Student: The binder covers a surface of a Lactobacillaceae universal stress protein made of a strand near the C-terminus, a neighbouring helix and nearby loops.

The target sequence is: MYETILVPVDGSENSKQAVEEAAKLAKQFGSTLQIVSVASDQRYVQYGVTLGQDVMQSFQERAEEILDDARETVEKMGVKVETHFVVGIPKIQIAKELPKKYNASLIVMGKSGVNGISRAILGSTTAYVVRHSTVNVMVIDYPKK

The starting design, a 76-residue minibinder, is: REISFLVYDAKSGKIVTLFEANLDELFDYYDEFSGSGSARAAFSKAVREYARENGITDPELIEAAAFLFLDNFEDQ

Computed backbone of the complex, before any changes:
């Protein structure tokens, strides 16, 4: 049984759908969800240093809102959940580092809908994860009503 | 009505997409036996066999995929 499921979120509808489906699995199998928001600072490392703590605080505040919303959804379903804000390279953190850190054996993540009608296109992070992950991955492509 | 999951088995390196289109002929079968344990079991078995035929070898992953697919199909 999957004891721990890693669920990356970015505030998108796709990530919200992934949280809901992961919570259904966790309820069925008695799993704990580890929900993570990975802030990419690779592009803005130099700006983060020069702009200081205001920029980093803004990223963290938005991420905490996303994590709180996901936690509420999961807790309403009676599922154990922990949430984490992480800074790093999203595709590397999700595919390699965070599953080891949290002892997760399954990743549940959303499909990034590039134009809303292309059901065959994965987002770049998702595509990387399903090619390089060391654990099983389930990608949710489920239209919300 | 379209339900789709992409399932990646890290041990085999195989990817399987569970499309409603691959299981369309089972919609009428399931609907005909609605409320029957045998129809639900047959549908679940078909999803599991499809996953295995396409290279998903982890039985826990197969169980998880079948559960979510059936749950979403019934939940409408």
């Amino acid at each position: 049984m999957y004891e721990t499921i890693l669920v990356p979120v970015d505030g998108s509808e796709n990530s919200k759908q992934a949280v809901e489906e992961a919570a259904k699995l966790a309820k069925q199998f008695g799993s704990t969800l580890q929900i993570v928001s990975v802030a990419s600072d690779q592009r803005y490392v130099q700006y983060g240093v020069t702009l200081g703590q205001d920029v980093m605080q803004s990223f963290q505040e938005r991420a905490e809102e996303i994590l709180d919303d996901a936690r509420e959804t999961v807790e309403k379903m009676g599922v154990k959940v922990e949430t984490h804000f992480v800074v790093g390279i999203p595709k590397i953190q999700i595919a390699k580092e965070l599953p080891k850190k949290y002892n997760a054996s399954l990743i549940v993540m959303g499909k990034s809908g590039v134009n809303g009608i292309s059901r065959a296109i994965l987002g770049s992070t998702t595509a990387y994860v399903v090619r390089h992950s060391t654990v099983n991955v389930m990608v949710i492509d489920y239209p919300k009503k | 009505r379209e339900i789709s999951f992409l399932v990646y088995d890290a041990k085999s390196g195989k990817i399987v997409t569970l499309f409603e289109a691959n299981l369309d002929e089972l919609f009428d079968y399931y609907d005909e036996f609605s409320g029957s344990g045998s129809a639900r079991a047959a549908f679940s078995k078909a999803v599991r066999e499809y996953a295995r035929e396409n290279g998903i070898t982890d039985p826990e992953l197969i169980e998880a995929a079948a559960f979510l697919f059936l749950d979403n199909f019934e939940d409408q």

How do they meet?

Tutor: The structures and all effects on binding are computed predictions, not measurements. In the binder's first strand, S4, L6 and Y8 form backbone hydrogen bonds with target D141, V139 and V137. Its third helix lies against the target's N-terminus and the helix bearing target E21, K24 and L25. Each trial makes one mutation in the running best, initially this design.

Student: L61, in the binder's third helix, rests on target N136 and makes a backbone hydrogen bond to target Y2. Should I expect L61Y to leave binding intact, or change it?

Tutor: Change it, much for the worse, in the prediction. No reliable bound arrangement emerges, so new contacts are unknown. Tyrosine may be too bulky for the space leucine fills.

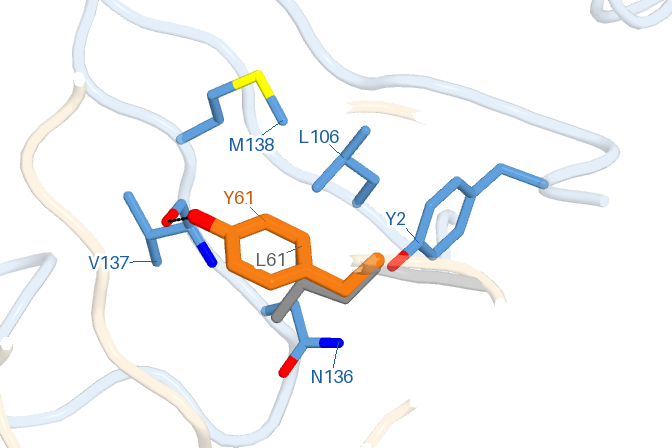
Binder L61Y near target Y2, L106, N136 and M138, with the old side chain gray, the new one orange and target residues blue. Dashes in these pictures mark polar contacts in a single prediction; the discussion ignores those that don't recur across predictions.

Student: A65, in the same helix, grazes target M138. Is A65T enhancing, neutral or detrimental for affinity?

Tutor: Neutral, as modelled, so alanine stays. Threonine also just grazes M138, suggesting room for a small addition but little to gain.

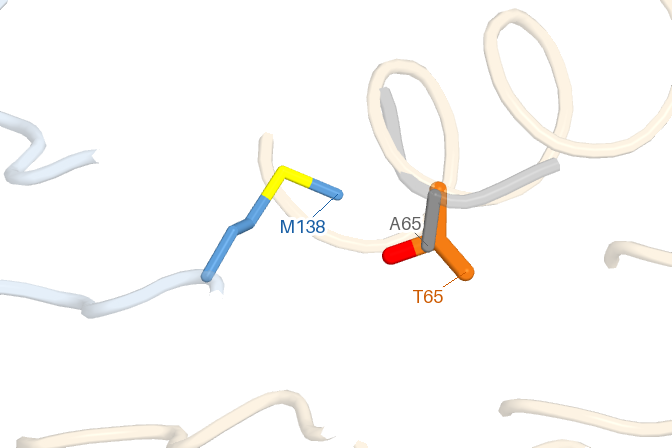
Binder A65T beside target M138.

Student: Binder loop residue K11 only brushes target N136. Does K11L make the binder stick better?

Tutor: No, predicted binding worsens. Leucine still brushes N136, while binder L6 loses target L122. A polar side chain may suit this peripheral loop better.

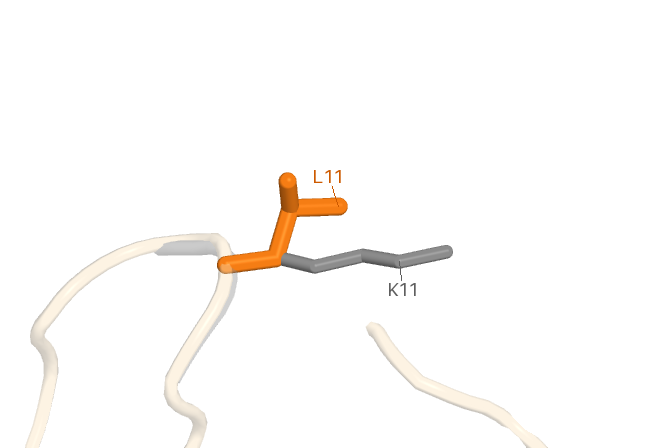
Binder K11L, with no target residue close enough to draw.

Student: I3, just before the binder's first strand, lies against target Y142. Should I expect I3V to change binding?

Tutor: It should leave binding about intact, and it is not kept. Valine holds on to Y142, and binder L6 gains target V130. Isoleucine's extra carbon appears dispensable here.

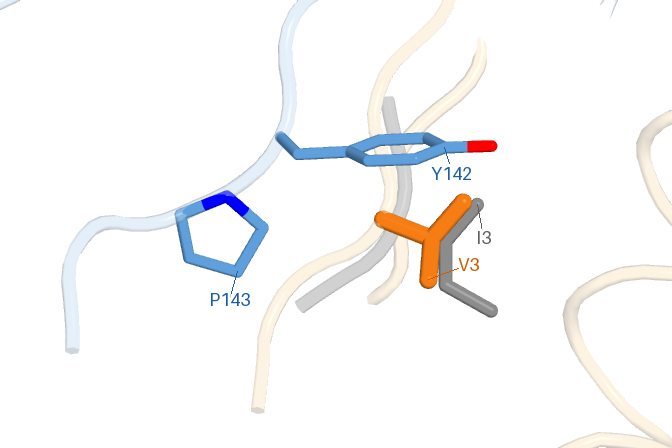
Binder I3V beside target Y142 and P143.

Student: F5, in the binder's first strand, sits against target I140. How would you classify F5I?

Tutor: Strongly enhancing, by prediction, and it becomes the running best. Isoleucine contacts both target M138 and I140. Binder R1, S4 and L6 gain target Y142, P143 and V130 respectively, though binder F67 loses target K24 and binder L68 loses M138. Beta-branched residues favor strands, so isoleucine may seat the paired strand better while fitting this hydrophobic patch.

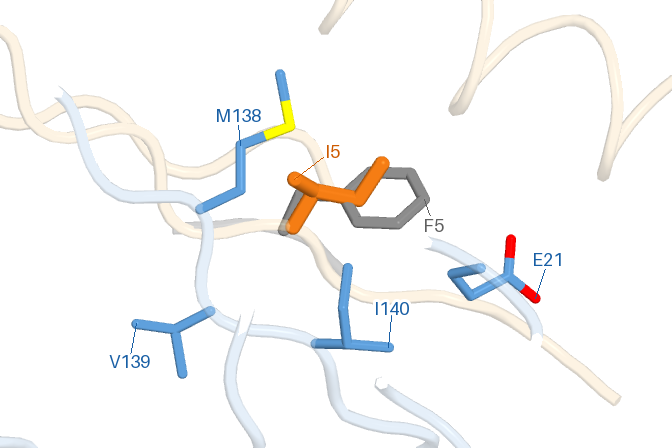
Binder F5I among target E21, M138, V139 and I140.

Student: Binder loop residue F19 leans on target P143. Does F19L improve the hold?

Tutor: No, computed binding stays roughly where it was, and phenylalanine remains. Leucine hardly reaches P143, and binder I15 loses target V130, so those contacts probably contribute little.

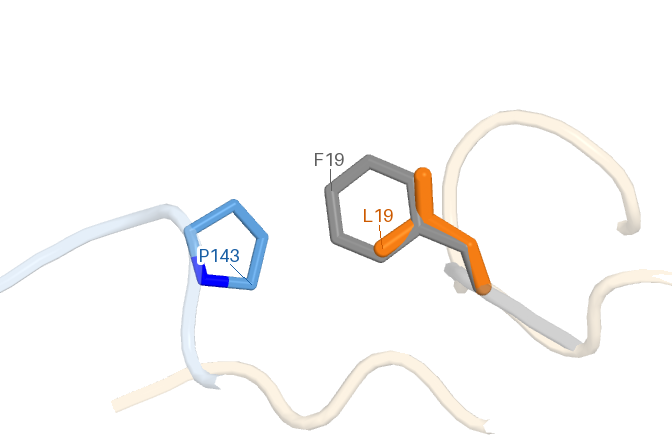
Binder F19L beside target P143.

Student: F67, in the binder's third helix, covers target L25, Q28 and F29. Would F67Q leave binding intact?

Tutor: No, it is predicted to change it for the worse. Glutamine finds no lasting target contact. Binder D58 and L61 gain contacts, while binder R1 and I3 lose some. A polar amide seems a poor cover for this largely hydrophobic patch.

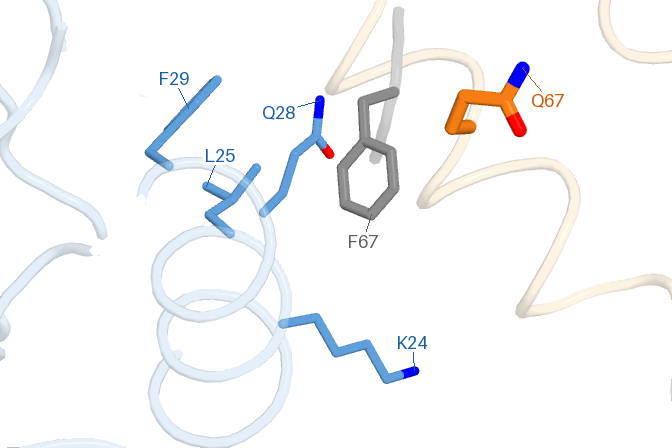
Binder F67Q near target K24, L25, Q28 and F29.

Student: E63, a turn earlier in that helix, touches target F29. Is E63M enhancing, neutral or detrimental?

Tutor: Detrimental to modelled affinity. Methionine meets target M1 instead. Some contacts appear elsewhere, but binder S4, L6 and F19 lose packing against target D141, L122 and P143. The substitution may shift how the binder sits.

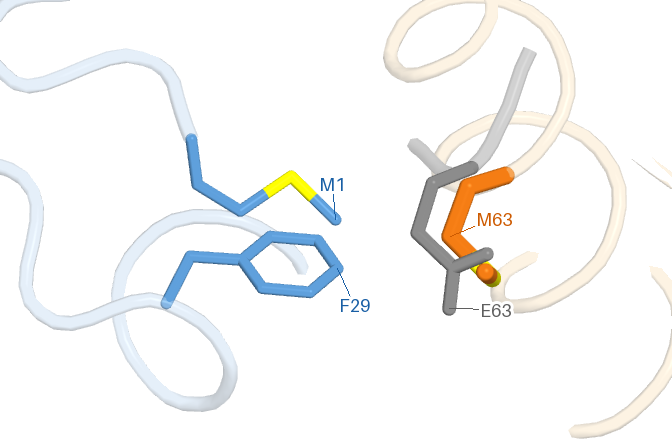
Binder E63M near target M1 and F29.

Student: Its helix neighbour A64 nestles against target Y2. Does A64L make the binder stick better?

Tutor: No, predicted binding is far worse. The binder has no dependable placement, so contacts cannot be assigned. Alanine probably lets the helix approach closely where leucine cannot fit.

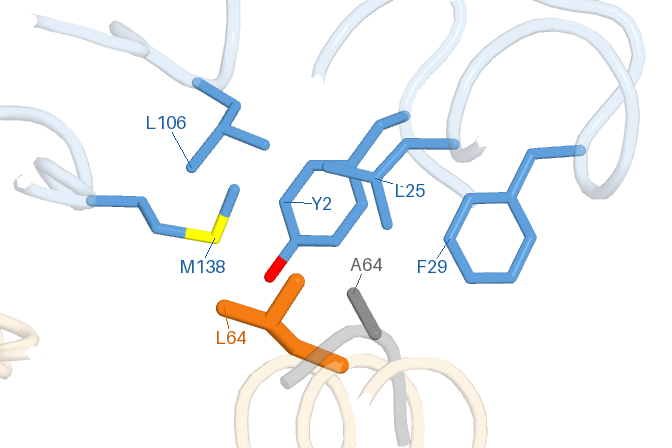
Binder A64L among target Y2, L25, F29, L106 and M138.

Student: The binder's N-terminal R1 forms a salt bridge with target E20 and rests on target Y142. Should I expect R1M to change binding?

Tutor: Yes, expect a large change for the worse. Methionine merely skims target P143 and K144, and binder I3 and S4 lose contacts, although binder N72 gains Y142. The positive charge may help anchor this end of the chain.

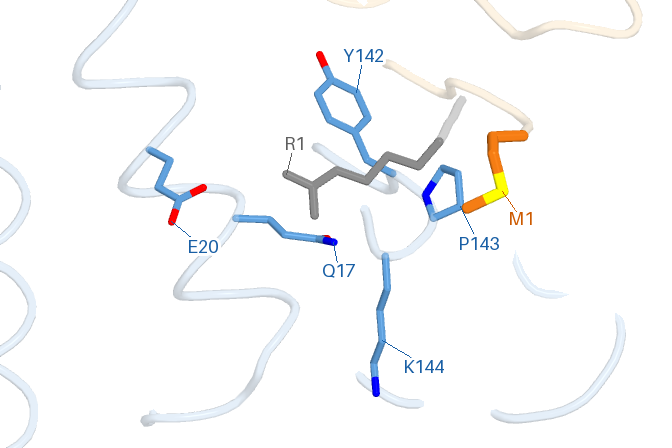
Binder R1M near target E20, Y142, P143 and K144.

Student: Back to binder A65 and its faint contact with target M138: how would you classify A65Y?

Tutor: Strongly detrimental, as computed. Tyrosine still scarcely meets M138, and packing is lost from binder S4, I5 and E63, though binder F67 regains target K24. Since threonine is tolerated, the ring's size is the likely problem.

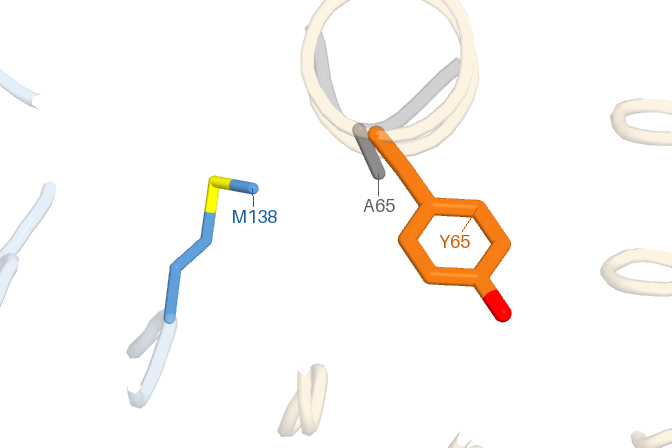
Binder A65Y beside target M138.

Student: L68, in the binder's third helix, sits against target E21, K24 and L25. Does L68V help it stick?

Tutor: No, it weakens predicted binding. Valine keeps E21 and L25 but trades K24 for target M138, and binder I3, S4 and I15 lose contacts. Shorter reach and a lower preference for helices could both contribute.

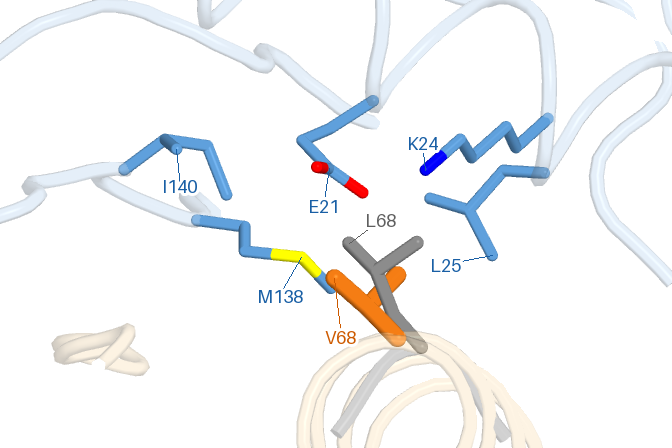
Binder L68V among target E21, K24, L25, M138 and I140.

Student: F69, next along that helix, has no persistent contact with the target. Should I expect F69M to leave binding intact, or change it?

Tutor: Change it, for the better, in the prediction, so F69M joins F5I in the running best. Methionine makes no persistent target contact either, but binder F67 regains target K24. The contacts do not fully explain the gain; perhaps a flexible side chain lets the helix settle better.

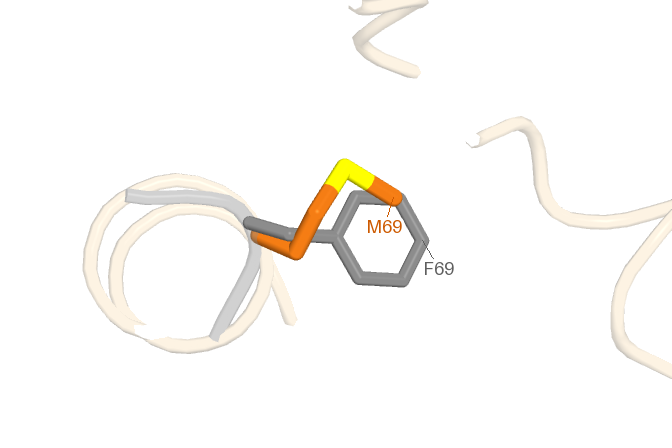
Binder F69M, with no target residue close enough to draw.

Student: E2, in the binder's opening loop, lightly touches target D141, Y142 and P143. Is E2Y enhancing, neutral or detrimental?

Tutor: Detrimental to predicted affinity. Tyrosine lies against target K145 instead. That terminal residue may be too mobile to offer a useful hold, but the cause is unclear.

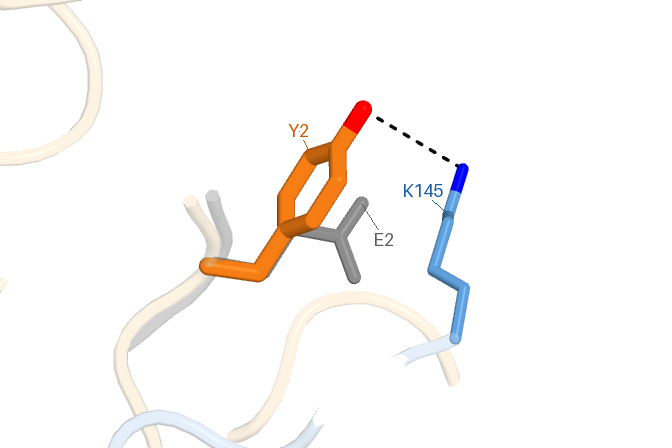
Binder E2Y beside target K145.

Student: V7, in the binder's first strand, just reaches target V137. Does V7I make the binder stick better?

Tutor: No, modelled binding gets worse. Isoleucine contacts target M138, which does not itself explain the loss. The added carbon might crowd a residue that binder I5 already touches.

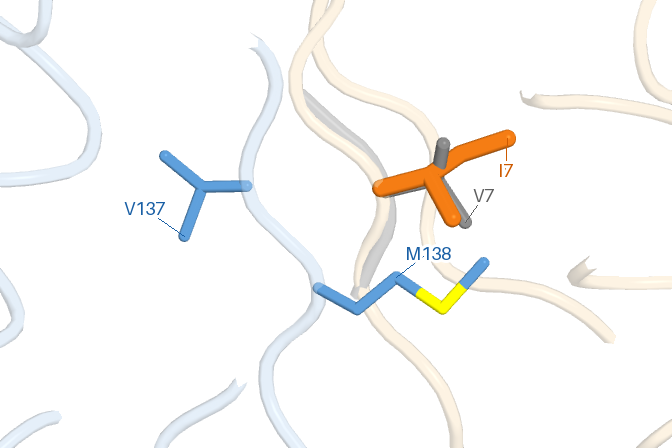
Binder V7I near target V137 and M138.

Student: Y8, in the same strand, lies on target V130 and V137 and pairs with the V137 backbone. Would Y8R change binding?

Tutor: It is predicted to leave it about intact, so tyrosine stays. Arginine preserves the backbone pairing and the V130 contact, and hydrogen-bonds to the backbone of target V130, R131 and S133. Those bonds may offset the lost aromatic packing.

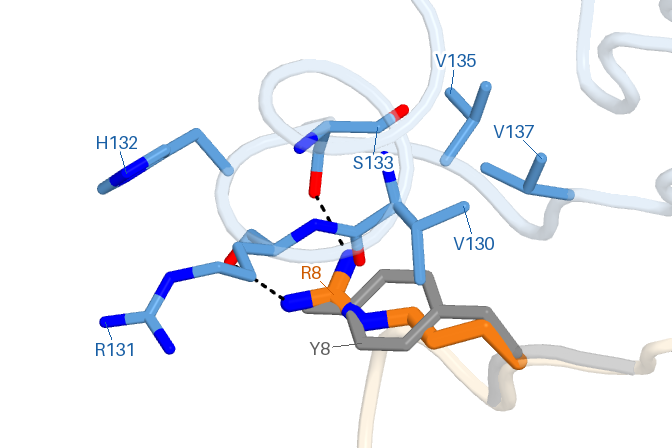
Binder Y8R near target V130, R131, S133 and V137.

Student: E60, early in the binder's third helix, rests against target M1 and Y2. How would you classify E60A?

Tutor: Detrimental, as modelled. Alanine touches both residues still, while target L25 loses binder F67 and gains binder A64. Glutamate's length or charge may matter, since negative charge often stabilizes the start of a helix.

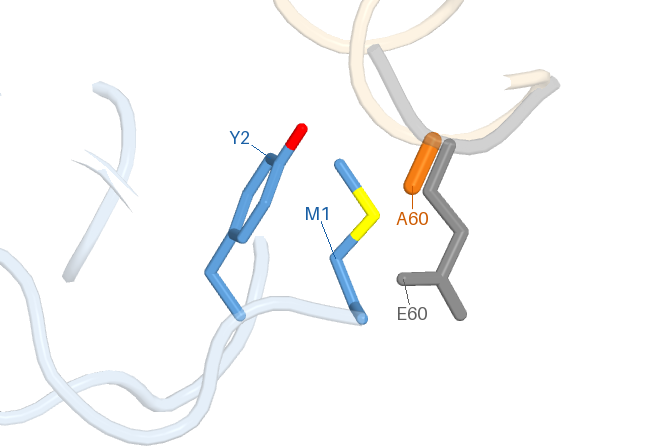
Binder E60A beside target M1 and Y2.

Student: Binder loop residue A10 touches target V135 and makes a backbone hydrogen bond to target N136. Does A10N improve binding?

Tutor: No, predicted binding is much worse. Asparagine keeps both interactions and adds packing against target T134 and a hydrogen bond to its backbone, so the contacts do not account for the drop. Fitting a larger, polar group here may strain the loop or cost the amide its water.

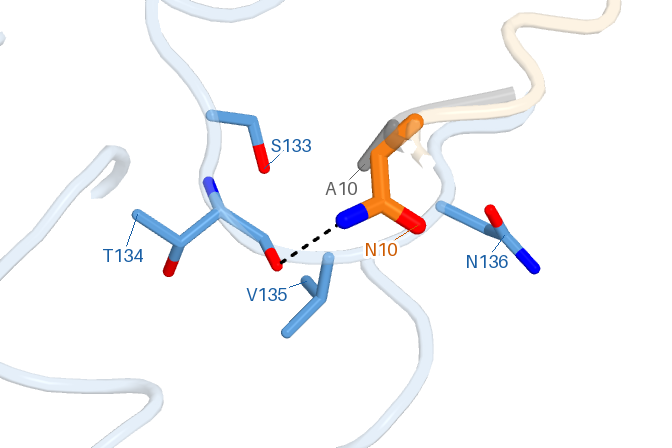
Binder A10N near target S133, T134, V135 and N136.

Student: Binder F67 now spans target K24, L25, Q28 and F29. Should I expect F67L to leave binding intact, or change it?

Tutor: Leave it roughly intact, by prediction, and it is not adopted. Leucine retains all but K24, while binder A64 and L68 gain contacts. Taken with glutamine's result, this suggests that hydrophobicity matters here more than an aromatic ring.

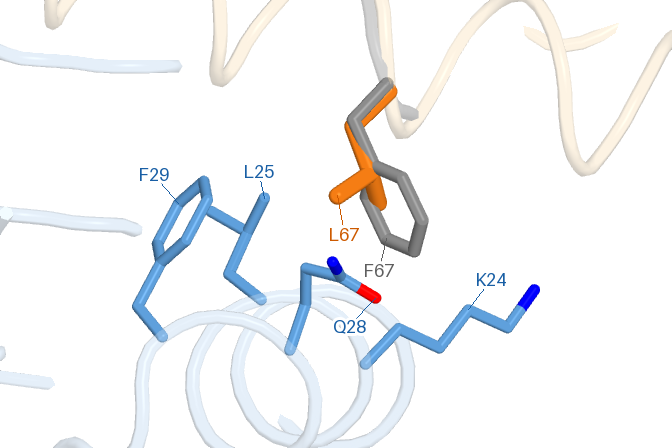
Binder F67L near target K24, L25, Q28 and F29.

Student: Which design is best overall?

Tutor: The one carrying F5I and F69M, predicted to bind far better than the start, with a confidently modelled interface.

Its sequence is: REISILVYDAKSGKIVTLFEANLDELFDYYDEFSGSGSARAAFSKAVREYARENGITDPELIEAAAFLMLDNFEDQ

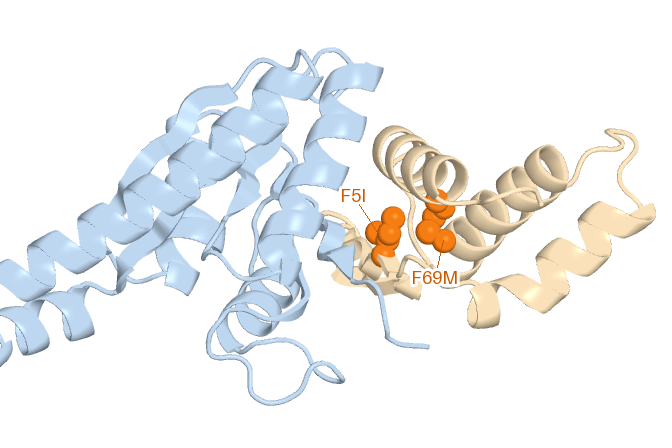
The final complex, with the target pale blue, the binder pale orange and the side chains changed by F5I and F69M as orange spheres.

Student: What does this target want from a binder?

Tutor: The predictions favor a strand paired with target V137 to D141 through binder positions 4, 6 and 8, with isoleucine at 5 against target M138 and I140. Around it, they prefer binder arginine at 1, glutamate at 2, valine at 7, alanine at 10 and lysine at 11. Positions 3, 8 and 19 are more forgiving, accepting valine, arginine and leucine respectively.

On the binder's third helix, they favor leucine at 61 and 68, small residues at 64 and 65, and a hydrophobic side chain at 67 over target L25 and F29. Glutamates suit 60 and 63, and methionine suits 69, apparently indirectly.

Above all, they argue against bulk at binder 61, 64 and 65, asparagine at 10, and giving up the arginine at 1. An added contact alone is no sign of stronger predicted binding.